# Designing a minibinder against a DUF2691 family protein

The target is a DUF2691 family protein from Bacillota, possibly one domain of it.

Target sequence: MYYTYMDKVFEALTNVHLKYNWLISNYECNCYPNELIPFGKEYVWITGEKLNQIIFENEIQFIWGVFSAFEKDIKKEDALKYPLPYADGNPSYWRNNFNIQHPLAKIEIVPWDSTLVLIIAEENIVVESFLKSFPLAEELSEYNSRH

Starting 70-residue binder: NNRQLAPPPTHVPDEEVEEYIRRLKAAGDDLEAKRAIKDEIEEKYPTYGLQNSPPMEELKALIREIIRAR

Predicted structure:
């Protein structure tokens, strides 16, 4: 199953992602729909509704990228005052003290090397919604403790 | 409890990694043949990105090239 196309991941959120604005940063993928996911840019800031359109209307496979969710009252300018989240070359995901990279984000979703997906959320109910669709998903702390 | 990894981890044996590399190189410029091999790997070993041995790093680089070629 191809998780890094992201459609199954966002389906699992059962429209929760529509409540947020999204920063997609340090992304690399197989195609770049013009105004939606531009080539050569370090980030894009879009609404949850536009993100939904992008993912379900295009066959975009992500090699890398970080999808960070922000409450609607967080301004783009304020989000951009912090370093852009990144996945490629970031060992922090595999440490037990790691959490969401962006200090203002509520959800972080990471396609990892075109194969798997990480989801990190402040509110457990978001993760619980994800687990209904992916009941075999594993807690990162449990994975990390074995490896 | 707030951090999840999906799907469950798999492991590609070193011998299979080397065979996938040989098959991808043998496909040459045939992008559709390469995509078929990529699809096979993703189906059997959906978390191969967790592995970091030197031959696995070579395989991952070949797969990234296939994705970038779209």
């Amino acid at each position: 199953m191809y998780y890094t196309y992201m459609d199954k991941v966002f389906e699992a959120l059962t429209n929760v992602h529509l409540k947020y604005n999204w920063l997609i940063s340090n992304y690399e993928c197989n195609c770049y729909p013009n105004e939606l996911i531009p080539f050569g840019k370090e980030y894009v800031w879009i609404t949850g509704e536009k993100l939904n359109q992008i993912i379900f209307e295009n066959e975009i496979q992500f090699i890398w990228g970080v999808f960070s969710a922000f409450e609607k009252d967080i301004k783009k300018e304020d989000a951009l005052k912090y370093p852009l989240p990144y996945a490629d070359g970031n060992p922090s995901y595999w440490r037990n003290n790691f959490n969401i990279q962006h200090p203002l984000a509520k959800i972080e979703i990471v396609p990892w090397d075109s194969t798997l997906v990480l989801i990190i959320a402040e509110e457990n109910i978001v993760v619980e919604s994800f687990l209904k669709s992916f009941p075999l998903a594993e807690e990162l702390s449990e994975y990390n403790s074995r490896h | 409890n707030n951090r999840q990894l999906a799907p469950p981890p798999t492991h590609v044996p070193d011998e299979e990694v080397e065979e996938y590399i040989r098959r991808l190189k043998a496909a040459g410029d045939d992008l559709e043949a390469k995509r078929a091999i990529k699809d096979e790997i993703e189906e059997k070993y959906p978390t191969y990105g967790l592995q970091n041995s030197p031959p696995m790093e070579e395989l991952k680089a070949l797969i990234r090239e296939i994705i970038r070629a779209r």

Every structure and effect described here rests on a computed prediction of the interface, not on measurement.

## The binder's strand, loops and helices

What happens with p.Thr47Tyr and p.Arg64Asn? In the starting binder, our first reference, loop residue Thr47 rests on target Leu116, while Arg64 in helix 3 touches target Ile63 and forms a salt bridge with Asp113.

The modelled interface deteriorates, and neither replacement is kept. The binder shifts, Tyr47 reaches target Tyr2 and the Tyr3 backbone, and Asn64 hydrogen-bonds to target Asp113 and Ser114. Neutral hydrogen bonds may be a poor exchange for a charge pair, though the bulky tyrosine could also be responsible.

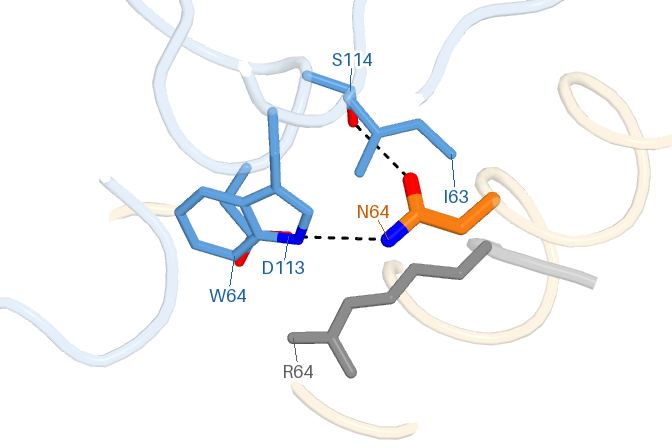
Binder p.Arg64Asn beside target Ile63, Asp113 and Ser114, with the old side chain gray, the new one orange and target residues blue. Throughout, dashed lines are the polar contacts of just the one model drawn; the text follows the consensus of the predictions, so the two can differ.

How about p.Asn2Thr, p.Gln4Tyr and p.Leu50Arg together? Binder Asn2 hydrogen-bonds to target Asn99 and Ala121. Gln4, in the binder's strand, lies against target Ile119, Val127, Leu131 and Glu139, and loop residue Leu50 against target Trp94, Leu116 and Tyr143.

The combination is predicted to be advantageous and becomes the reference. Thr2 meets target Asn124 and Val127, Tyr4 keeps the backbone bond to target Ile119 while covering Val127, Leu131 and Ala137 through Glu139, and Arg50 retains only target Trp94. An aromatic ring plausibly buries that partly hydrophobic patch better than glutamine, but the three replacements share the credit.

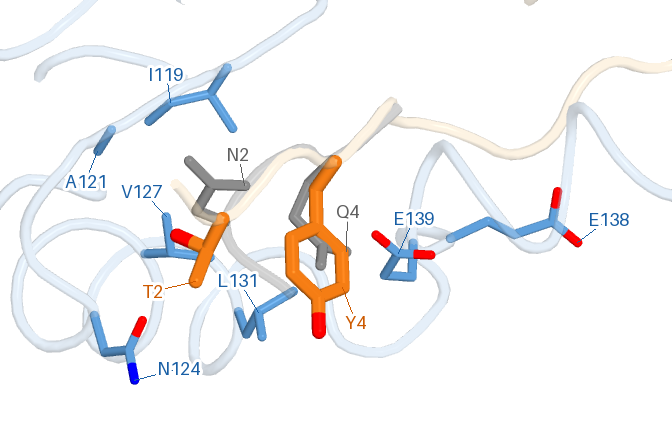
Binder p.Gln4Tyr and p.Asn2Thr among target Ile119, Ala121, Asn124, Val127, Leu131 and Glu139.

What follows from p.Arg3Tyr with p.Pro46Gln? Binder Arg3, just before the strand, lies on target Phe98, Ile120 and Leu140 and hydrogen-bonds to Ser141 and nearby backbone. Pro46, in a binder loop, only grazes target Thr115.

The modelled interface improves, and both replacements carry forward. Binder Tyr3 keeps those hydrophobic neighbours, adds target Tyr93 and Ile119, and hydrogen-bonds to Glu108 and the Asn99 backbone. Gln46 remains peripheral. The likelier contributor is tyrosine, whose ring and hydroxyl suit a greasy pocket containing a carboxylate, although it is not tested alone.

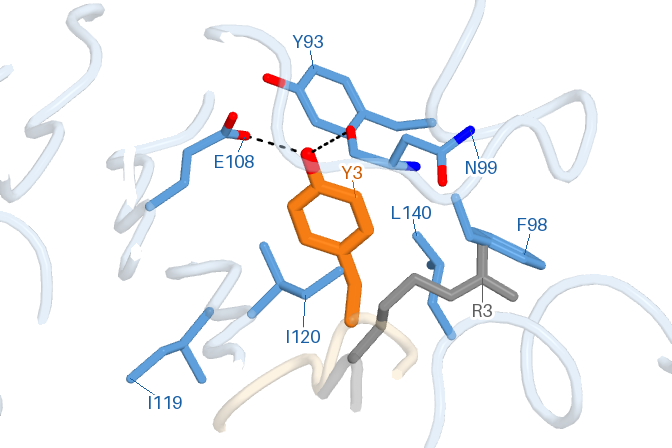
Binder p.Arg3Tyr with target Tyr93, Phe98, Asn99, Glu108, Ile120 and Leu140.

Where do p.Lys38Glu and p.Arg70Leu lead? Lys38 in binder helix 2 hydrogen-bonds to target Gln61, and the terminal Arg70 leans on target Asn30.

They are predicted to be severely damaging, so the reference stands. The binder can no longer be placed reliably, leaving no contacts to interpret. Glutamate cannot donate lysine's hydrogen bond, which may be part of the cost.

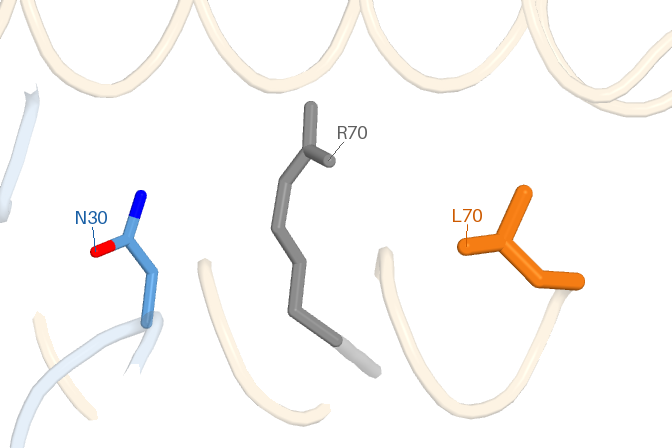
Binder p.Arg70Leu near target Asn30, with the variant laid onto the reference pose.

What would you expect of p.Thr2Ile and p.Leu5Pro? Binder Thr2 touches target Glu139. Strand residue Leu5 sits among target Trp94, Leu116, Leu118 and Tyr143, pairing its backbone with Glu138.

The modelled interface deteriorates sharply. Neither new residue holds a consistent contact with the target. Proline lacks an amide hydrogen and fits strands poorly, so disrupted backbone pairing is a reasonable suspicion.

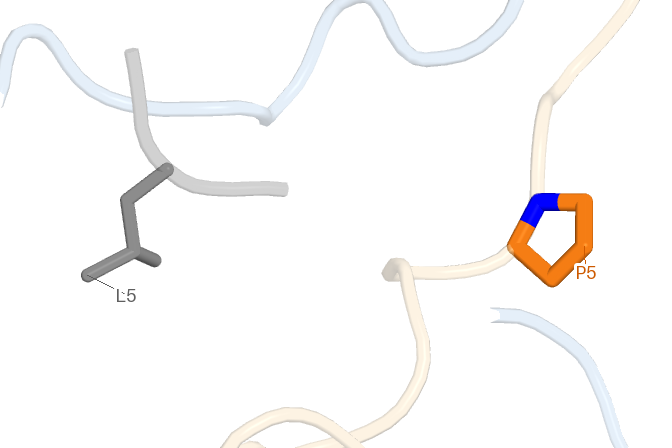
Binder p.Leu5Pro, with the reference binder laid onto the variant's pose.

## Around target Gln61 and Ile63

What if p.Glu42Asp, p.Arg50Val and p.Arg64Ala come together? Glu42 in binder helix 2 touches target Tyr2 and hydrogen-bonds to Gln61. Binder Arg50 now lies against target Trp94 and Tyr143, and Arg64 still pairs with target Asp113.

This variant is predicted to be highly damaging, and no dependable arrangement of the complex emerges. All three side chains shrink and may fall short of their partners, but their effects cannot be separated.

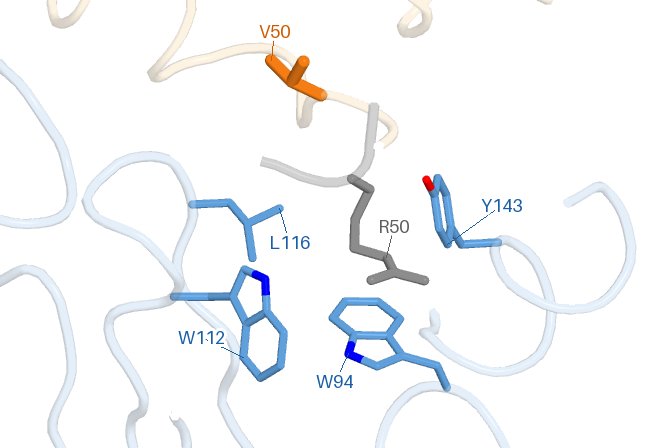
Binder p.Arg50Val by target Trp94, Trp112, Leu116 and Tyr143, overlaid on the reference pose.

And p.Glu42Lys with p.Ile67Leu? Binder Glu42 contacts target Tyr2 and Gln61, while Ile67 in helix 3 nestles against target Asn30, Gln61 and Ile63.

The modelled interface deteriorates greatly, and the binder's position becomes uncertain. Either the reversed charge or leucine's different branching could be at fault, with no contacts to decide between them.

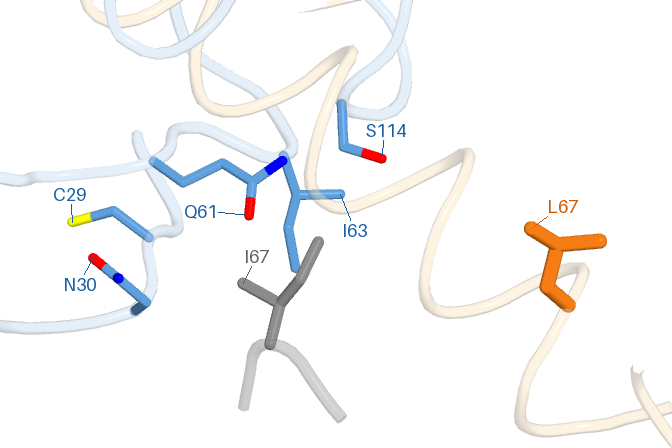
Binder p.Ile67Leu by target Asn30, Gln61 and Ile63, overlaid on the reference pose.

## Along the strand and its surroundings

How does the binder respond to p.Leu5Tyr, p.Asp39Arg and p.Arg50Gly? Its Leu5 and Arg50 share target Trp94 and Tyr143, while Asp39 in helix 2 just brushes target Tyr2.

The set is predicted to be very damaging. Binder Tyr5 keeps the backbone bond and touches target Leu118, Glu138 and Leu140, but neither it nor Gly50 engages target Trp94 or Tyr143. Arg39 finds no lasting partner. Uncovering those two target rings is a plausible cause.

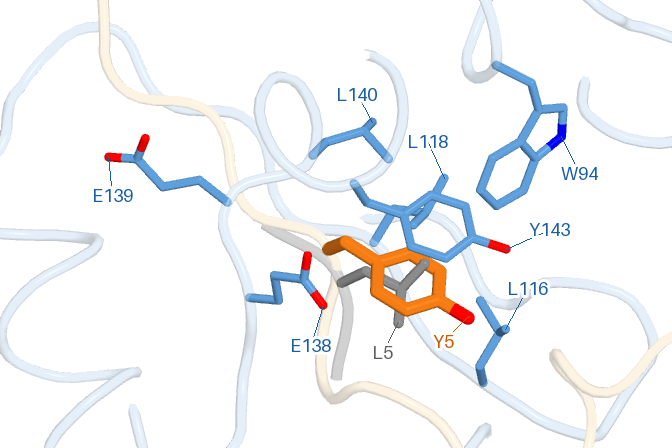
Binder p.Leu5Tyr with target Trp94, Leu118, Glu138, Leu140 and Tyr143.

What do p.Pro7Ile and p.Arg64Phe do? Binder Pro7, just past the strand, touches target Tyr3, and Arg64 contacts target Ile63 and Asp113.

The modelled interface deteriorates steeply. Ile7 adds target Phe130, and Phe64 keeps both neighbours but cannot form the salt bridge. Extra hydrophobic contact apparently fails to repay the loss of that charge pair, or of proline's rigidity.

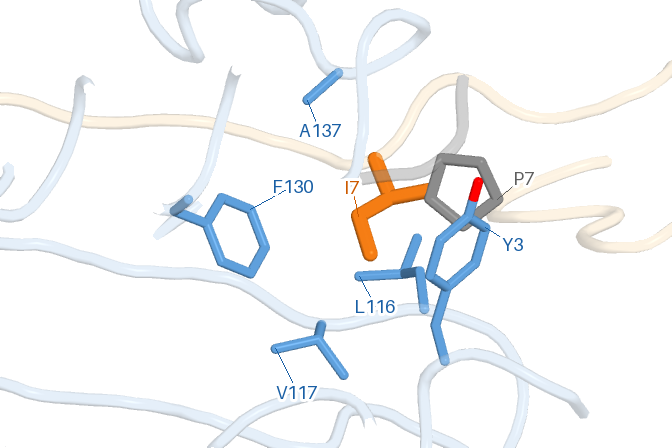
Binder p.Pro7Ile beside target Tyr3, Leu116 and Phe130.

What about p.Ala6Ser with p.Arg64Val? Strand residue Ala6 pairs its backbone with target Val117 and faces Phe130, Phe134 and Ala137. Binder Arg64 has its salt bridge to target Asp113.

The pair is predicted to be strongly damaging. Ser6 preserves the backbone bond but loses target Phe134, and Val64 touches only target Ile63. A hydroxyl may be unwelcome among phenylalanines, and the missing salt bridge is again a suspect.

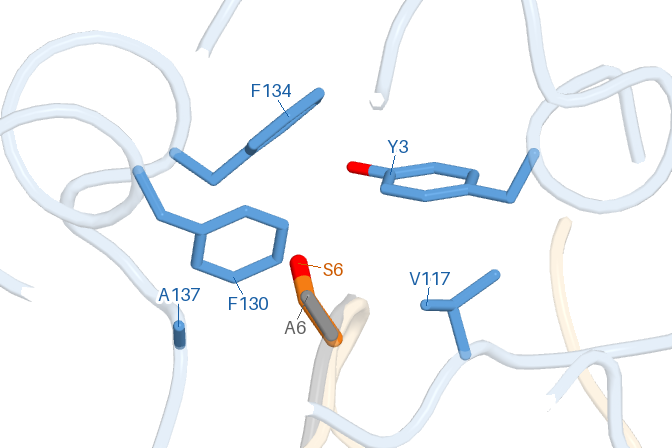
Binder p.Ala6Ser with target Val117, Phe130, Phe134 and Ala137.

How do p.Thr47Val and p.Arg70Tyr fare? Binder Thr47 rests on target Thr115 and Leu116, and Arg70 on target Asn30.

The modelled interface deteriorates drastically, with no trustworthy placement to explain why. Valine is about threonine's size, so the missing hydroxyl or the lost terminal arginine may matter more than bulk at position 47.

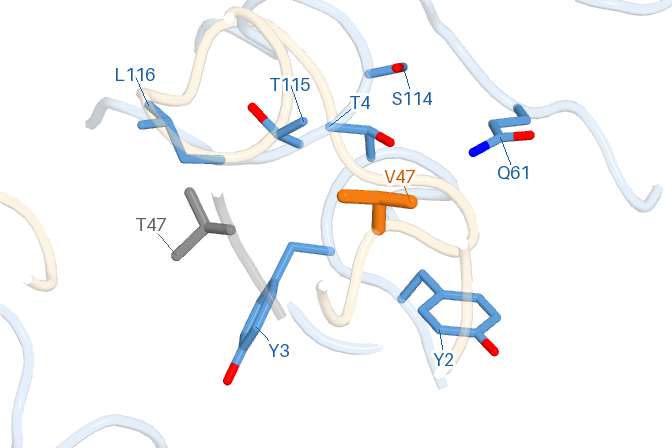
Binder p.Thr47Val near target Tyr2, Tyr3, Thr115 and Leu116, overlaid on the reference pose.

What comes of p.Leu5Met and p.Lys38Tyr? Binder Leu5 occupies the patch of target Trp94, Leu116, Leu118 and Tyr143, and Lys38 hydrogen-bonds to target Gln61.

The modelled interface improves, making this variant the reference. Met5 keeps leucine's partners, while Tyr38 preserves the bond to target Gln61 and adds packing against Tyr2. Binder Asp39 and Arg70 also gain hydrogen bonds, to target Tyr2 and Tyr5 respectively. Both replacements seem to preserve the existing chemistry, with the ring adding surface, though their separate shares are unknown.

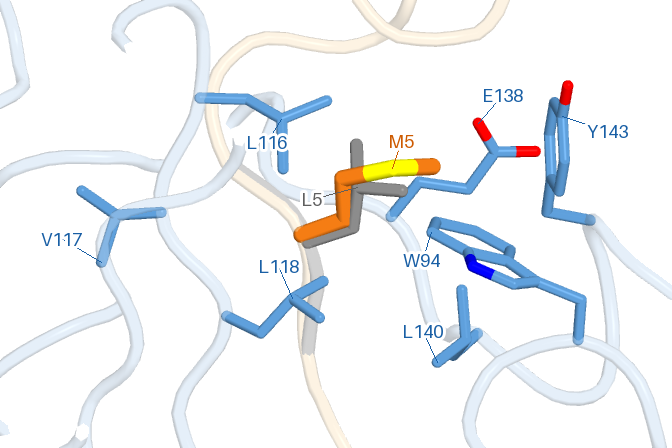
Binder p.Leu5Met among target Trp94, Leu116, Leu118 and Tyr143.

## The amino-terminal segment and the helical face

What results from p.Asn1Ser and p.Met5Gln? Binder Asn1 touches target Ile120, and Met5 fills the patch beside target Trp94.

The replacements are predicted to be heavily damaging. Ser1 hydrogen-bonds to the target Ala121 backbone, but Gln5 contacts only target Glu138. Since glutamine resembles methionine in length, its polarity is probably what takes it out of the hydrophobic patch.

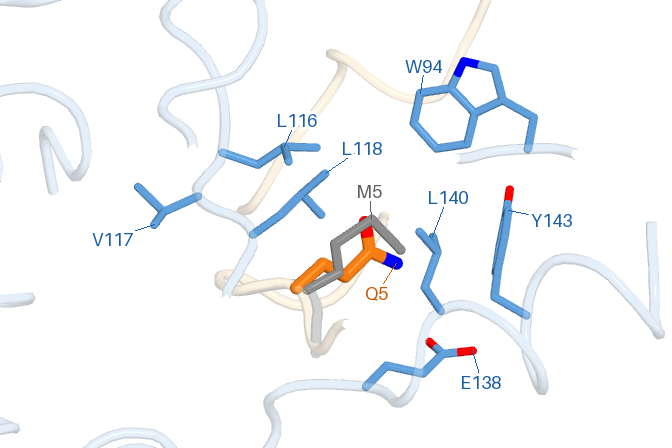
Binder p.Met5Gln with target Trp94, Leu116, Leu118, Glu138 and Tyr143.

Which way do p.Tyr38Phe and p.Ile67Asn take the design? Binder Tyr38 engages target Tyr2 and Gln61, and Ile67 covers target Asn30, Gln61 and Ile63.

The modelled interface deteriorates by a wide margin. Phe38 still meets target Tyr2 but has no hydroxyl for Gln61, and Asn67 loses target Asn30 and Ile63. Both the lost hydrogen bond and the reduced packing could contribute.

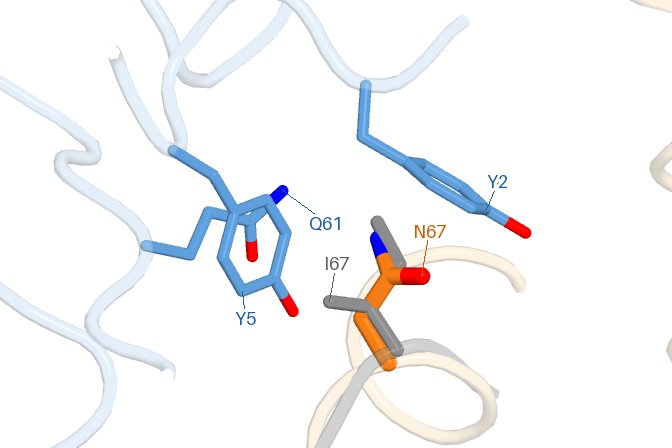
Binder p.Ile67Asn near target Tyr2, Tyr5 and Gln61, with the reference binder laid onto the variant's pose.

What if p.Tyr4Gln and p.Arg50Leu restore two starting residues? Binder Tyr4 lies on target Val127 and Leu131 and hydrogen-bonds to Glu139, while Arg50 contacts target Trp94 and Tyr143.

The reversal is predicted to be severely damaging, and the binder has no reliable placement. This suggests that Tyr4, Arg50 or both matter in the present sequence, although the starting binder docks without them.

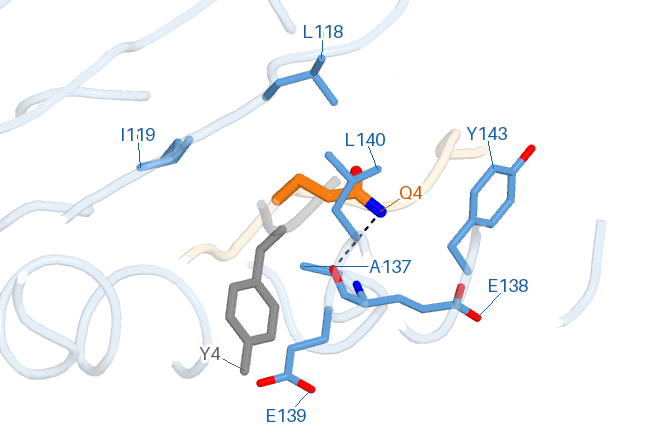
Binder p.Tyr4Gln beside target Ile119, Ala137, Glu138 and Glu139.

What is the effect of p.Asn1Lys and p.Tyr3Trp? Binder Asn1 touches target Ile120, and binder Tyr3 occupies the pocket around target Phe98, hydrogen-bonding to Glu108.

The pair is predicted to be tolerated, with essentially no change, so the reference stays. Lys1 hydrogen-bonds to target Asn99 and spreads over Ile100 and Ile120 through Glu122. Trp3 adds target Val110 but gives up the Glu108 hydrogen bond. Added packing and lost polar contacts may roughly cancel.

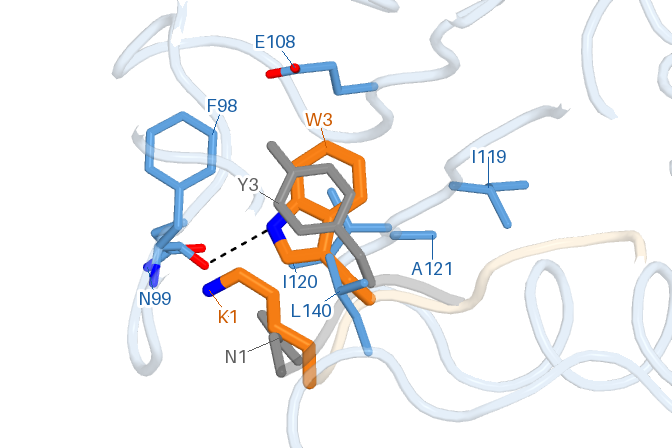
Binder p.Tyr3Trp and p.Asn1Lys with target Phe98, Asn99, Glu108, Ile120 and Ala121.

## The whole interface

The best design carries p.Asn2Thr, p.Arg3Tyr, p.Gln4Tyr, p.Leu5Met, p.Lys38Tyr, p.Pro46Gln and p.Leu50Arg. Its modelled interface is confidently predicted and improves greatly on the start.

Final binder: NTYYMAPPPTHVPDEEVEEYIRRLKAAGDDLEAKRAIYDEIEEKYQTYGRQNSPPMEELKALIREIIRAR

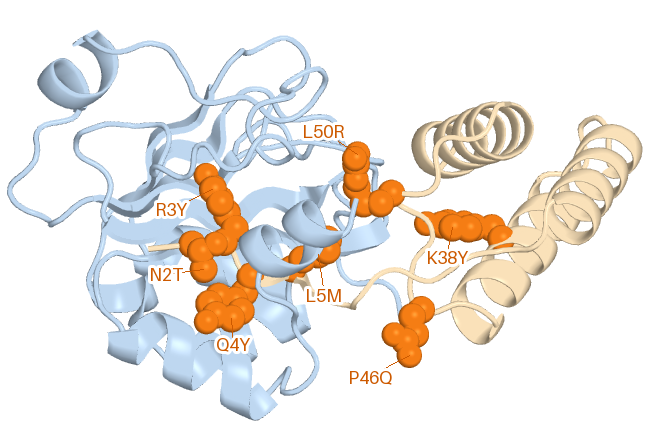
The final complex, with the target pale blue, the binder pale orange and side chains that differ from the start as orange spheres.

What, then, does this target want? Because every variant combines replacements, preferences at single positions remain inferences. The predictions favor binder residues 3 to 6 pairing their backbone with target Val117, Ile119, Glu138 and Leu140. Along that stretch, they favor an aromatic ring at 3, tyrosine at 4, methionine or leucine at 5, and a small nonpolar alanine at 6.

Elsewhere in the binder, they favor tyrosine at 38 to span target Tyr2 and Gln61, arginine at 50 against target Trp94 and Tyr143, arginine at 64 for target Asp113, and isoleucine at 67 over target Ile63. They argue against proline, glutamine or tyrosine at binder position 5, against giving up the Arg64 salt bridge, and for caution in replacing binder Glu42, Thr47 or Arg70.